The surface this binder covers on its target, an Mth938-like domain-containing protein from Burkholderiales, runs from a loop across a short helix to a strand. It offers hydrophobic side chains, exposed backbone and a few charges. A 63-residue minibinder lies against it, using its second and third helices.

Target sequence: MDFQSDTAFQHRITAYGPGWIEVDGERQNSSLLLSSKTGILSWPYPRFDTLDEQAFSQLLQYRPQIIVFGSGSQLRFPRPTWIKALIQQQIGVETMDLYAACRTYNILASEGRNTIFAALIESPDTP

Starting binder: MINMTDEELEEFIISLFRKYGGNLSKAYFALFQFLEEKFGFLDDDELERAYEIFQRARRKFFN

The predicted pose of the binder on its target:
């Protein structure tokens, strides 16, 4: 038995920088959802102003205990209309800038919490 | 429907900032949980009103 693999933690953030994060050593340049249960999932929202209710309500299907929302380069709260369904189900949305969110996700996932990381990754060279 | 004046809501939000030691994310979530618990389902206009008052209180308290 590999003792290190028994930490009940898969799919971790291993690095980050401007316009990218690294999951399990592989760089990701587009917004994504991440969970130790699902790995990387598509979250096709290139900028904060493209977010909507669907961006957040779809997370209910994963039955998260907590959502970590990395809002990009700075702390930006999701509009309450976007997270209405999550509020109604009493599912917390911890909002912080992307780098803080990466660190927070690793901590929560390592503790075995059912955590969804919603990572907004914005291109610095947006057309 | 939120049965609080803008001033009452702002004062409540400031009390959340004090309660959570300036942790804005916890205060934000706590606000909307309180509103749903106390007033039930809120429509989009009421949610946006609370959002705008939250941002105004944030600027005032942390300025």
């Amino acid at each position: 038995m590999d003792f290190q693999s028994d930490t009940a933690f898969q799919h971790r953030i291993t690095a980050y920088g401007p316009g990218w994060i690294e999951v399990d050593g592989e760089r990701q340049n587009s917004s994504l959802l991440l969970s130790s249960k699902t790995g990387i999932l598509s979250w096709p929202y290139p900028r904060f102003d493209t977010l909507d209710e669907q961006a957040f309500s779809q997370l209910l299907q994963y039955r998260p205990q907590i959502i970590v929302f990395g809002s990009g380069s700075q702390l930006r709260f999701p509009r309450p209309t976007w997270i209405k369904a999550l509020i109604q189900q009493q599912i917390g949305v911890e909002t912080m800038d992307l780098y803080a969110a990466c660190r927070t996700y690793n901590i929560l996932a390592s503790e075995g919490r059912n955590t969804i990381f919603a990572a907004l990754i914005e291109s610095p060279d947006t057309p | 429907m939120i049965n609080m004046t803008d001033e009452e809501l702002e004062e409540f939000i400031i009390s959340l900032f004090r309660k959570y030691g300036g942790n804005l994310s916890k205060a934000y979530f706590a606000l909307f949980q309180f509103l749903e618990e106390k007033f039930g389902f809120l429509d989009d206009d009421e949610l946006e009103r609370a959002y705008e008052i939250f941002q105004r209180a944030r600027r005032k308290f942390f300025n």

Every structure here, and every effect on binding, comes from computation rather than experiment. Each candidate is made from, and compared with, the best design so far, called the parent. Mutated residues always belong to the binder.

What happens with Arg58Tyr, where the binder's third-helix arginine lies against the target's Phe77? The candidate underperforms in silico. The tyrosine rests on target Leu75 instead, and elsewhere the binder's Glu52 loses its salt bridge to target Arg79. A rigid ring may fit this edge less well than a flexible chain.

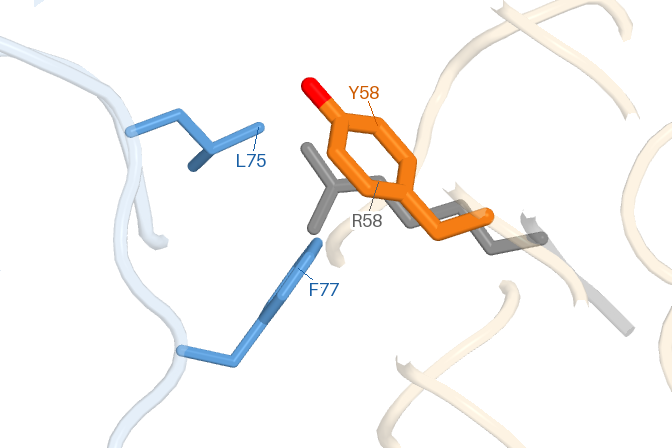
Arg58Tyr beside target Leu75 and Phe77, with the old side chain gray, the new one orange and target residues blue. The close-ups each come from a single predicted structure, whose polar contacts are dashed; the discussion ignores those that don't recur across predictions.

How about Glu36Leu/Tyr51Phe? In the second helix, Glu36 touches target Ile87 and Gln88; in the third, Tyr51 lies on target Arg79 and Pro80 and hydrogen-bonds to the arginine. The pair is computed to be favorable and becomes the parent. Leu36 meets target Lys84 and Ile87, while Phe51 gives up the hydrogen bond and adds Phe77. Nonpolar side chains plausibly suit these largely hydrophobic surroundings, though neither mutation can be credited alone.

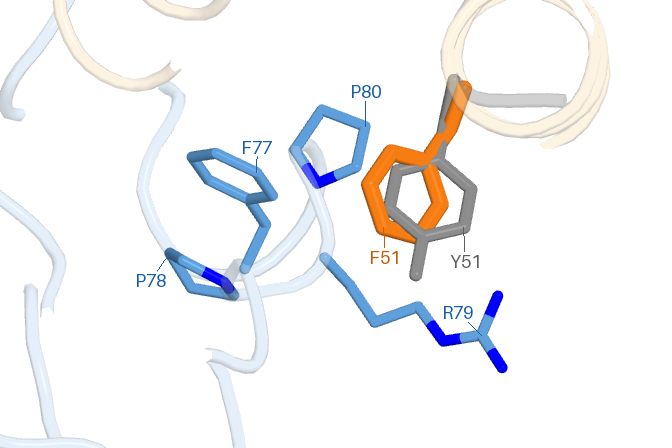
Tyr51Phe with target Phe77, Pro78, Arg79 and Pro80.

What should we expect of Phe12Leu/Tyr28His? Phe12, in the first helix, makes no lasting target contact. Tyr28, in the second, covers target Phe77, Pro78 and Ile83 and hydrogen-bonds to the Pro78 backbone. This candidate is expected to be a much weaker binder. His28 keeps the hydrogen bond but no longer reaches Ile83, so poorer hydrophobic coverage is a possible cause, as is a change in the binder's own packing at position 12.

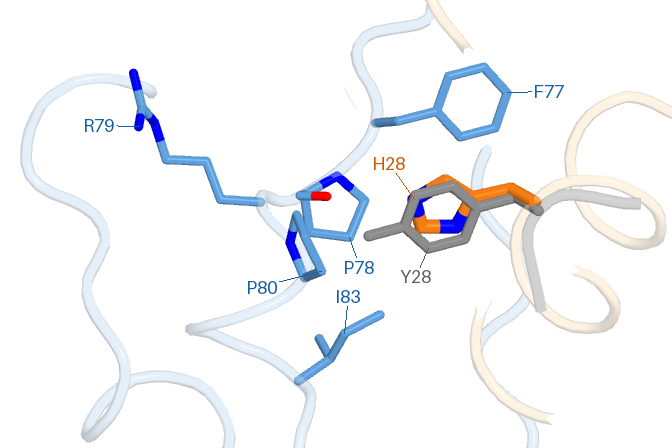
Tyr28His with target Phe77, Pro78 and Ile83.

Where does Ile14Val/Phe29Trp/Phe41Glu land? Neither first-helix Ile14 nor loop residue Phe41 holds steadily to the target, but second-helix Phe29 sits on its Ile87, Ile91 and Gly92. The candidate comes out about level in silico, and the parent stays. Trp29 keeps those partners and extends to Val93, while Val14 and Glu41 find none. There seems to be room for a larger ring.

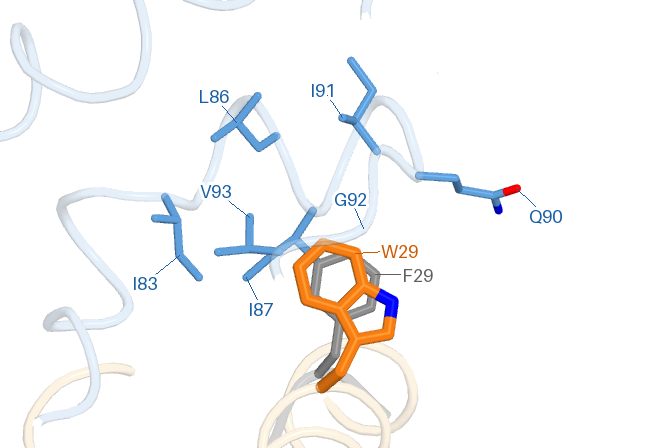
Phe29Trp with target Ile87, Ile91, Gly92 and Val93.

And Ile14Val/Tyr28His, which again alters an isoleucine away from the interface and the tyrosine over target Phe77, Pro78 and Ile83? It is computed to be strongly unfavorable. Histidine still touches Phe77 and Pro78, but loses both Ile83 and the backbone hydrogen bond. Suspicion falls on position 28, since Val14 has already appeared in a neutral candidate.

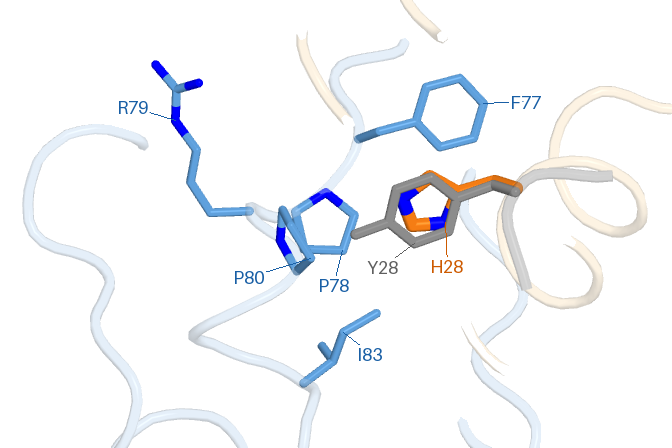
Tyr28His near target Phe77, Pro78 and Ile83.

What comes of Ser25Val/Leu47Lys/Phe54Val? Second-helix Ser25 hydrogen-bonds to the target backbone at Val93 and Thr95. In the third helix, Leu47 lies on target Pro80, Thr81 and Lys84, and Phe54 on Phe77. The candidate underperforms badly in silico. It yields no reliable bound arrangement, so new contacts cannot be read. Removing a hydroxyl, placing a positive charge near target Lys84 and replacing a ring with a small side chain could each contribute.

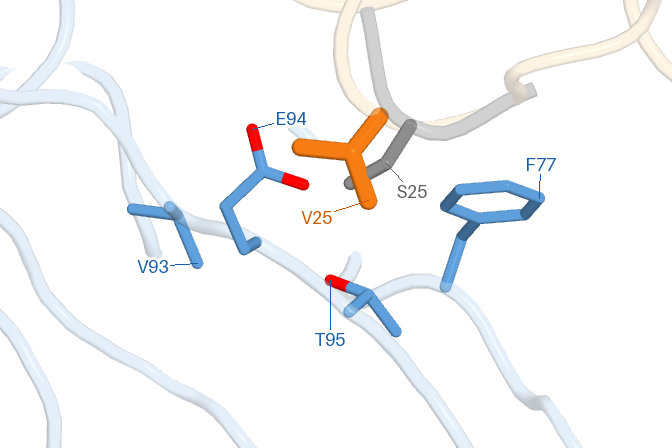
Ser25Val, laid onto the parent's pose, with target Val93, Glu94 and Thr95.

How does Leu24Val/Leu47Ile/Glu48Leu fare? Second-helix Leu24 touches target Phe77, Leu47 covers Pro80, Thr81 and Lys84, and Glu48 forms a salt bridge with target Arg79. Far weaker binding is expected. Again the binder cannot be placed with confidence, leaving the cause open. Valine and isoleucine branch close to the backbone and suit helices less well than leucine, which may matter.

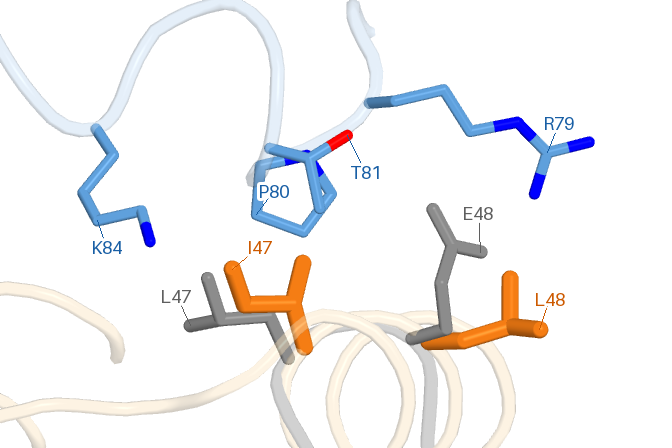
Leu47Ile/Glu48Leu, laid onto the parent's pose, with target Arg79, Pro80, Thr81 and Lys84.

What does Tyr28His do alone, replacing only the ring that spans target Phe77, Pro78 and Ile83? It underperforms in silico by a wide margin, so this mutation suffices for a large loss. Ile83 and the bond to the Pro78 backbone are both let go. Because an earlier histidine candidate kept that bond and still fell far behind, the likelier problem is a smaller, more polar ring in a hydrophobic spot.

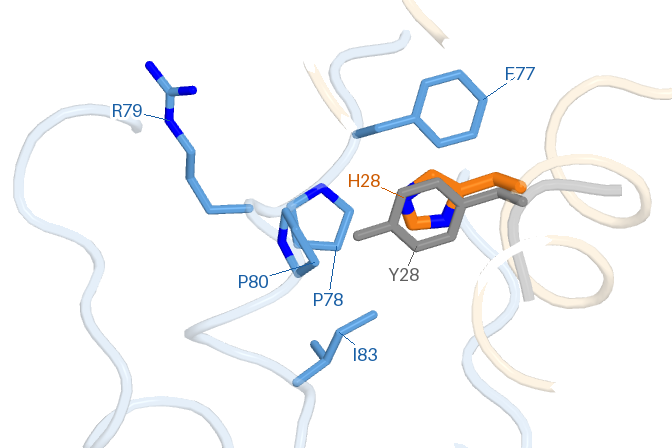
Tyr28His with target Phe77, Pro78, Arg79, Pro80 and Ile83.

What about Ser25Trp/Asp44Asn/Leu47Glu? Ser25 bonds to the backbone of the target's strand, third-helix Asp44 rests on target Thr81, and Leu47 on Pro80, Thr81 and Lys84. The combination is computed to be highly unfavorable. Yet new contacts appear: Trp25 spreads from target Pro78 and Ile83 to the strand, and Glu47 hydrogen-bonds to Thr81 and pairs with Lys84. Meanwhile Asn44 only grazes Thr81, and the binder's Phe29 leaves target Ile91 and Gly92. Perhaps the bulky tryptophan disturbs its neighbor's seating, or partly burying glutamate costs more than its bonds repay.

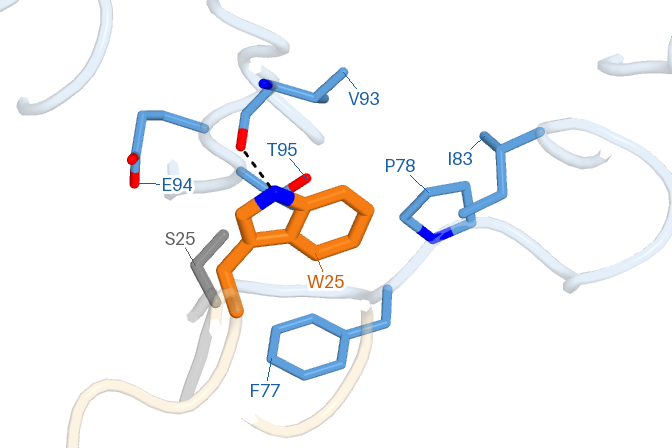
Ser25Trp with target Pro78, Ile83, Val93, Glu94 and Thr95.

How does the second helix respond to Leu24Ile/Tyr28Met/Phe32Tyr? Leu24 touches target Phe77, Tyr28 spans Phe77, Pro78 and Ile83, and Phe32 lies on Pro80 and Ile87. Expected binding is essentially unchanged, and the parent is retained. Ile24 and Tyr32 keep the old partners, while Met28 holds only Phe77 and has no backbone bond. The binder's Gln33 gains a hydrogen bond to the target's Ile87 backbone, which may compensate. In this company at least, a nonpolar side chain can stand in for Tyr28.

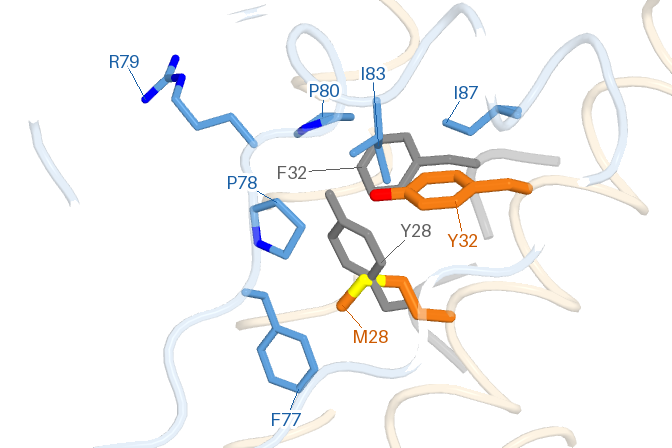
Tyr28Met/Phe32Tyr with target Phe77, Pro78, Pro80, Ile83 and Ile87.

What follows from Phe29Tyr, which adds a hydroxyl to the ring on target Ile87, Ile91 and Gly92? It outperforms the parent in silico and takes its place. Tyr29 preserves that packing, reaches Val93 and hydrogen-bonds to the Ile91 backbone; nearby, the binder's Lys26 pairs with target Glu94. Tryptophan also reached Val93 in a candidate that gained nothing, so the hydroxyl's bond is the more plausible advantage.

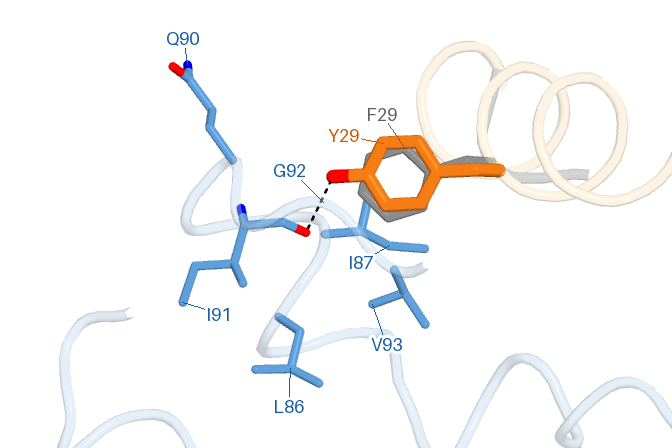
Phe29Tyr with target Ile87, Ile91, Gly92 and Val93.

What of Tyr29Arg/Phe51Ala, replacing that tyrosine and the phenylalanine on target Phe77, Arg79 and Pro80? The expectation is a far weaker binder. Arg29 forms a salt bridge with target Glu94 but keeps only Gly92 of its former partners, and Ala51 touches only Pro80. An exposed ion pair probably cannot make up for the loss of both rings.

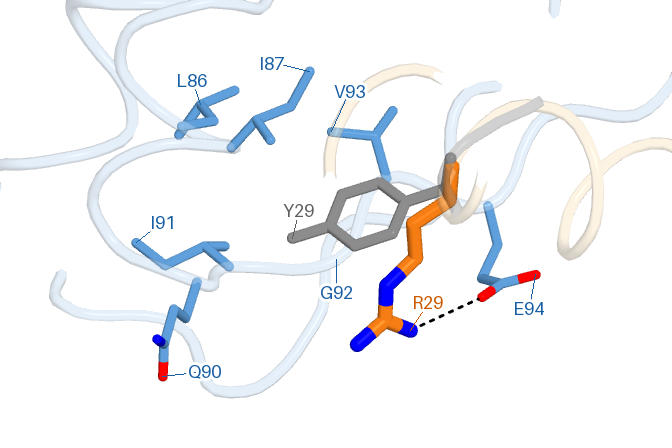
Tyr29Arg with target Ile87, Ile91, Gly92, Val93 and Glu94.

Does Ile14Val matter on its own, at a first-helix position with no persistent target contact? It is computed to be neutral and is not carried forward. Valine stays clear of the target too. Some contacts shift elsewhere, including loss of the salt bridge between binder Lys26 and target Glu94, which suggests that this bridge counts for little.

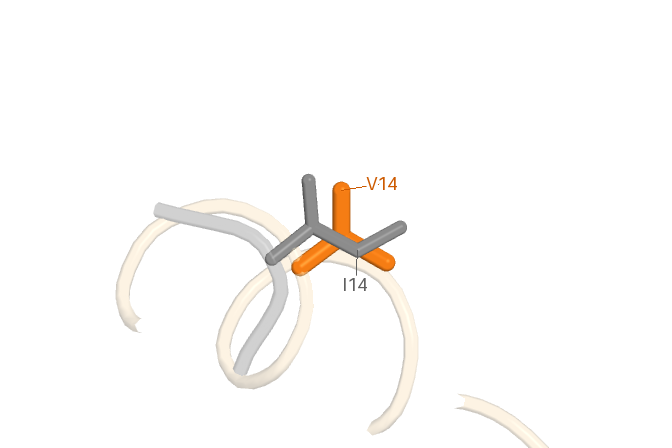
Ile14Val, with no target residue close enough to be drawn.

What happens when Glu46Asp shortens a third-helix side chain that has no regular partner on the target? The candidate matches the parent in silico without replacing it. Aspartate finds no partner either, and keeping the same charge outside the interface presumably changes little.

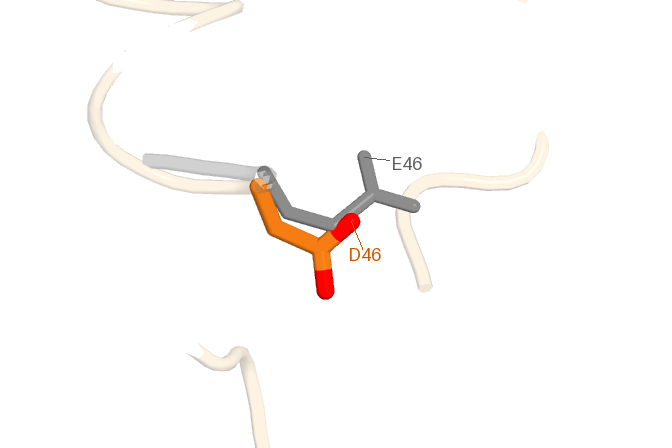
Glu46Asp, with no target residue near enough to show.

How does Glu48Ala compare, given the glutamate's salt bridge to target Arg79? Binding is expected to be about the same, so the parent stands. Alanine loses the bridge and makes no stable contact in its place. Water competes well for charges at a surface, which may be why this pair is dispensable.

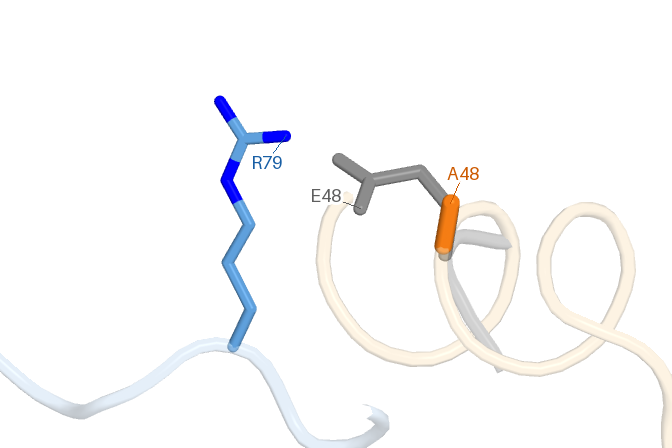
Glu48Ala with target Arg79.

What do we get from Leu31Phe/Phe41Asp/Arg58Leu? Second-helix Leu31 has no consistent target contact, Phe41 in the loop just brushes target Lys84, and Arg58 now only skims Leu75 and Phe77. This candidate is expected to be a stronger binder and becomes the parent. Asp41 forms a salt bridge with Lys84 and a hydrogen bond to target Gln88, and the backbone of binder Leu42 also bonds to Lys84. Phe31 stays off the target, and Leu58 hardly meets Phe77. The loop's polar network is the most visible explanation, but no mutation is isolated. Glutamate at 41 made no such contacts in an earlier background, so length may matter as well as charge.

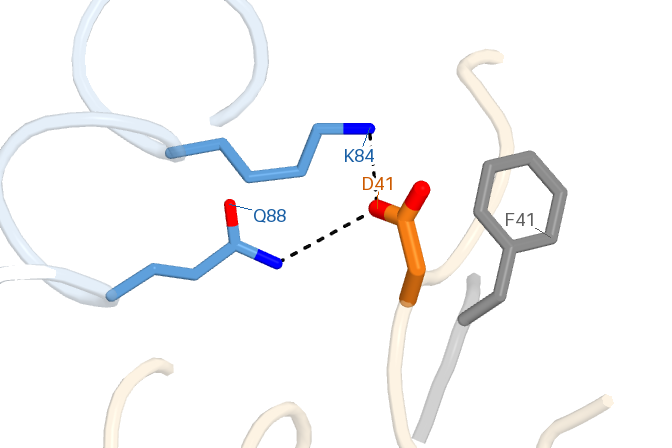
Phe41Asp with target Lys84 and Gln88.

What is the effect of Glu48Gln, which removes the charge facing target Arg79 but keeps the side chain's length? It is computed to make little difference, and Glu48 remains. Glutamine replaces the salt bridge with a hydrogen bond to the same arginine. As with alanine, the charge appears optional.

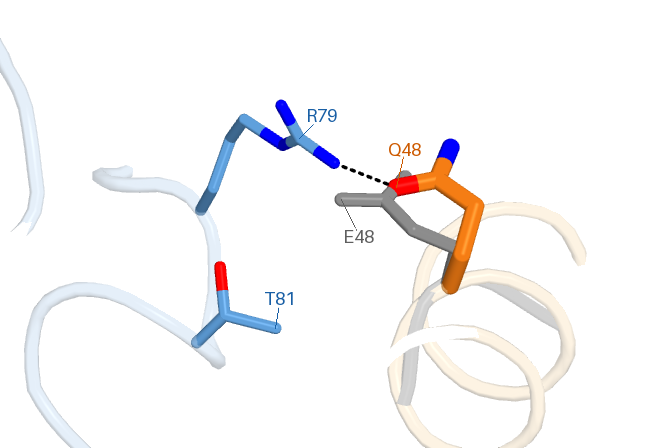
Glu48Gln with target Arg79 and Thr81.

How does Tyr29Gln/Leu47Ile turn out? Tyr29 covers target Ile87, Ile91, Gly92 and Val93 and bonds to the Ile91 backbone, while Leu47 sits on Pro80, Thr81 and Lys84. The pair underperforms severely in silico. Gln29 hydrogen-bonds to the Val93 backbone but abandons the ring's packing, whereas Ile47 keeps leucine's partners. The missing ring is the likelier cause, though isoleucine cannot be cleared, having featured in another large loss.

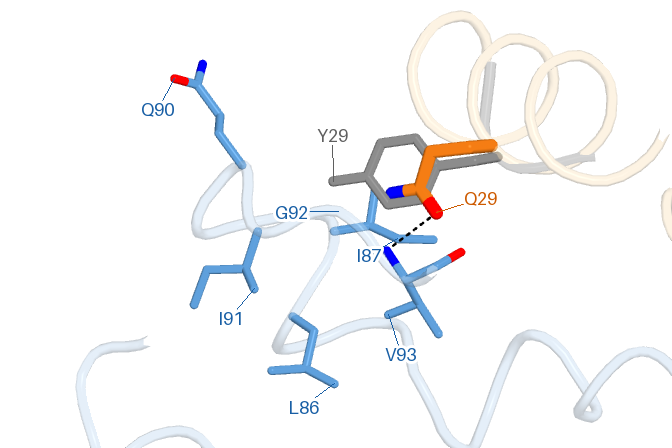
Tyr29Gln with target Ile87, Ile91, Gly92 and Val93.

The best design overall therefore carries Phe29Tyr/Leu31Phe/Glu36Leu/Phe41Asp/Tyr51Phe/Arg58Leu. It far outperforms the starting binder in silico, and its interface is predicted with confidence.

Final binder: MINMTDEELEEFIISLFRKYGGNLSKAYYAFFQFLLEKFGDLDDDELERAFEIFQRALRKFFN

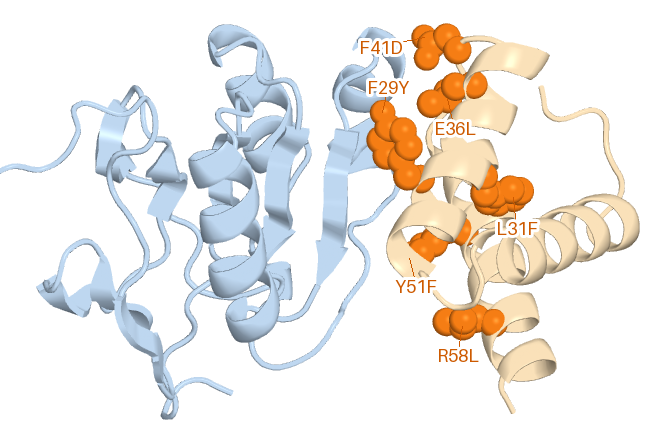
The whole final complex, with the target pale blue, the binder pale orange and the side chains that differ from the start as orange spheres.

What, then, does this target want? The predictions favor broad hydrophobic coverage, anchored by hydrogen bonds to its exposed backbone. Binder position 29 does best with tyrosine, whose ring lies on target Ile87 and Ile91 through Val93 while it bonds to the Ile91 backbone. Position 28 suits tyrosine over target Phe77, Pro78 and Ile83, with methionine tolerated in one combination. Around these, the favored design has Leu24, Phe51 and Phe54 on target Phe77, Phe32 and Leu47 on Pro80, and Leu36 on Ile87. Its short polar residues are Ser25, against the target's strand, and Asp41, facing target Lys84 and Gln88.

The predictions argue against histidine at 28 and tyrosine at 58. Less directly, since the mutations came in groups, they discourage trading the ring at 29 for a polar chain, shrinking the rings at 51 or 54, and replacing Ser25 or Leu47. Positions 14, 46 and 48 tolerate the single substitutions tried, and a new salt bridge is no reason to give up hydrophobic packing.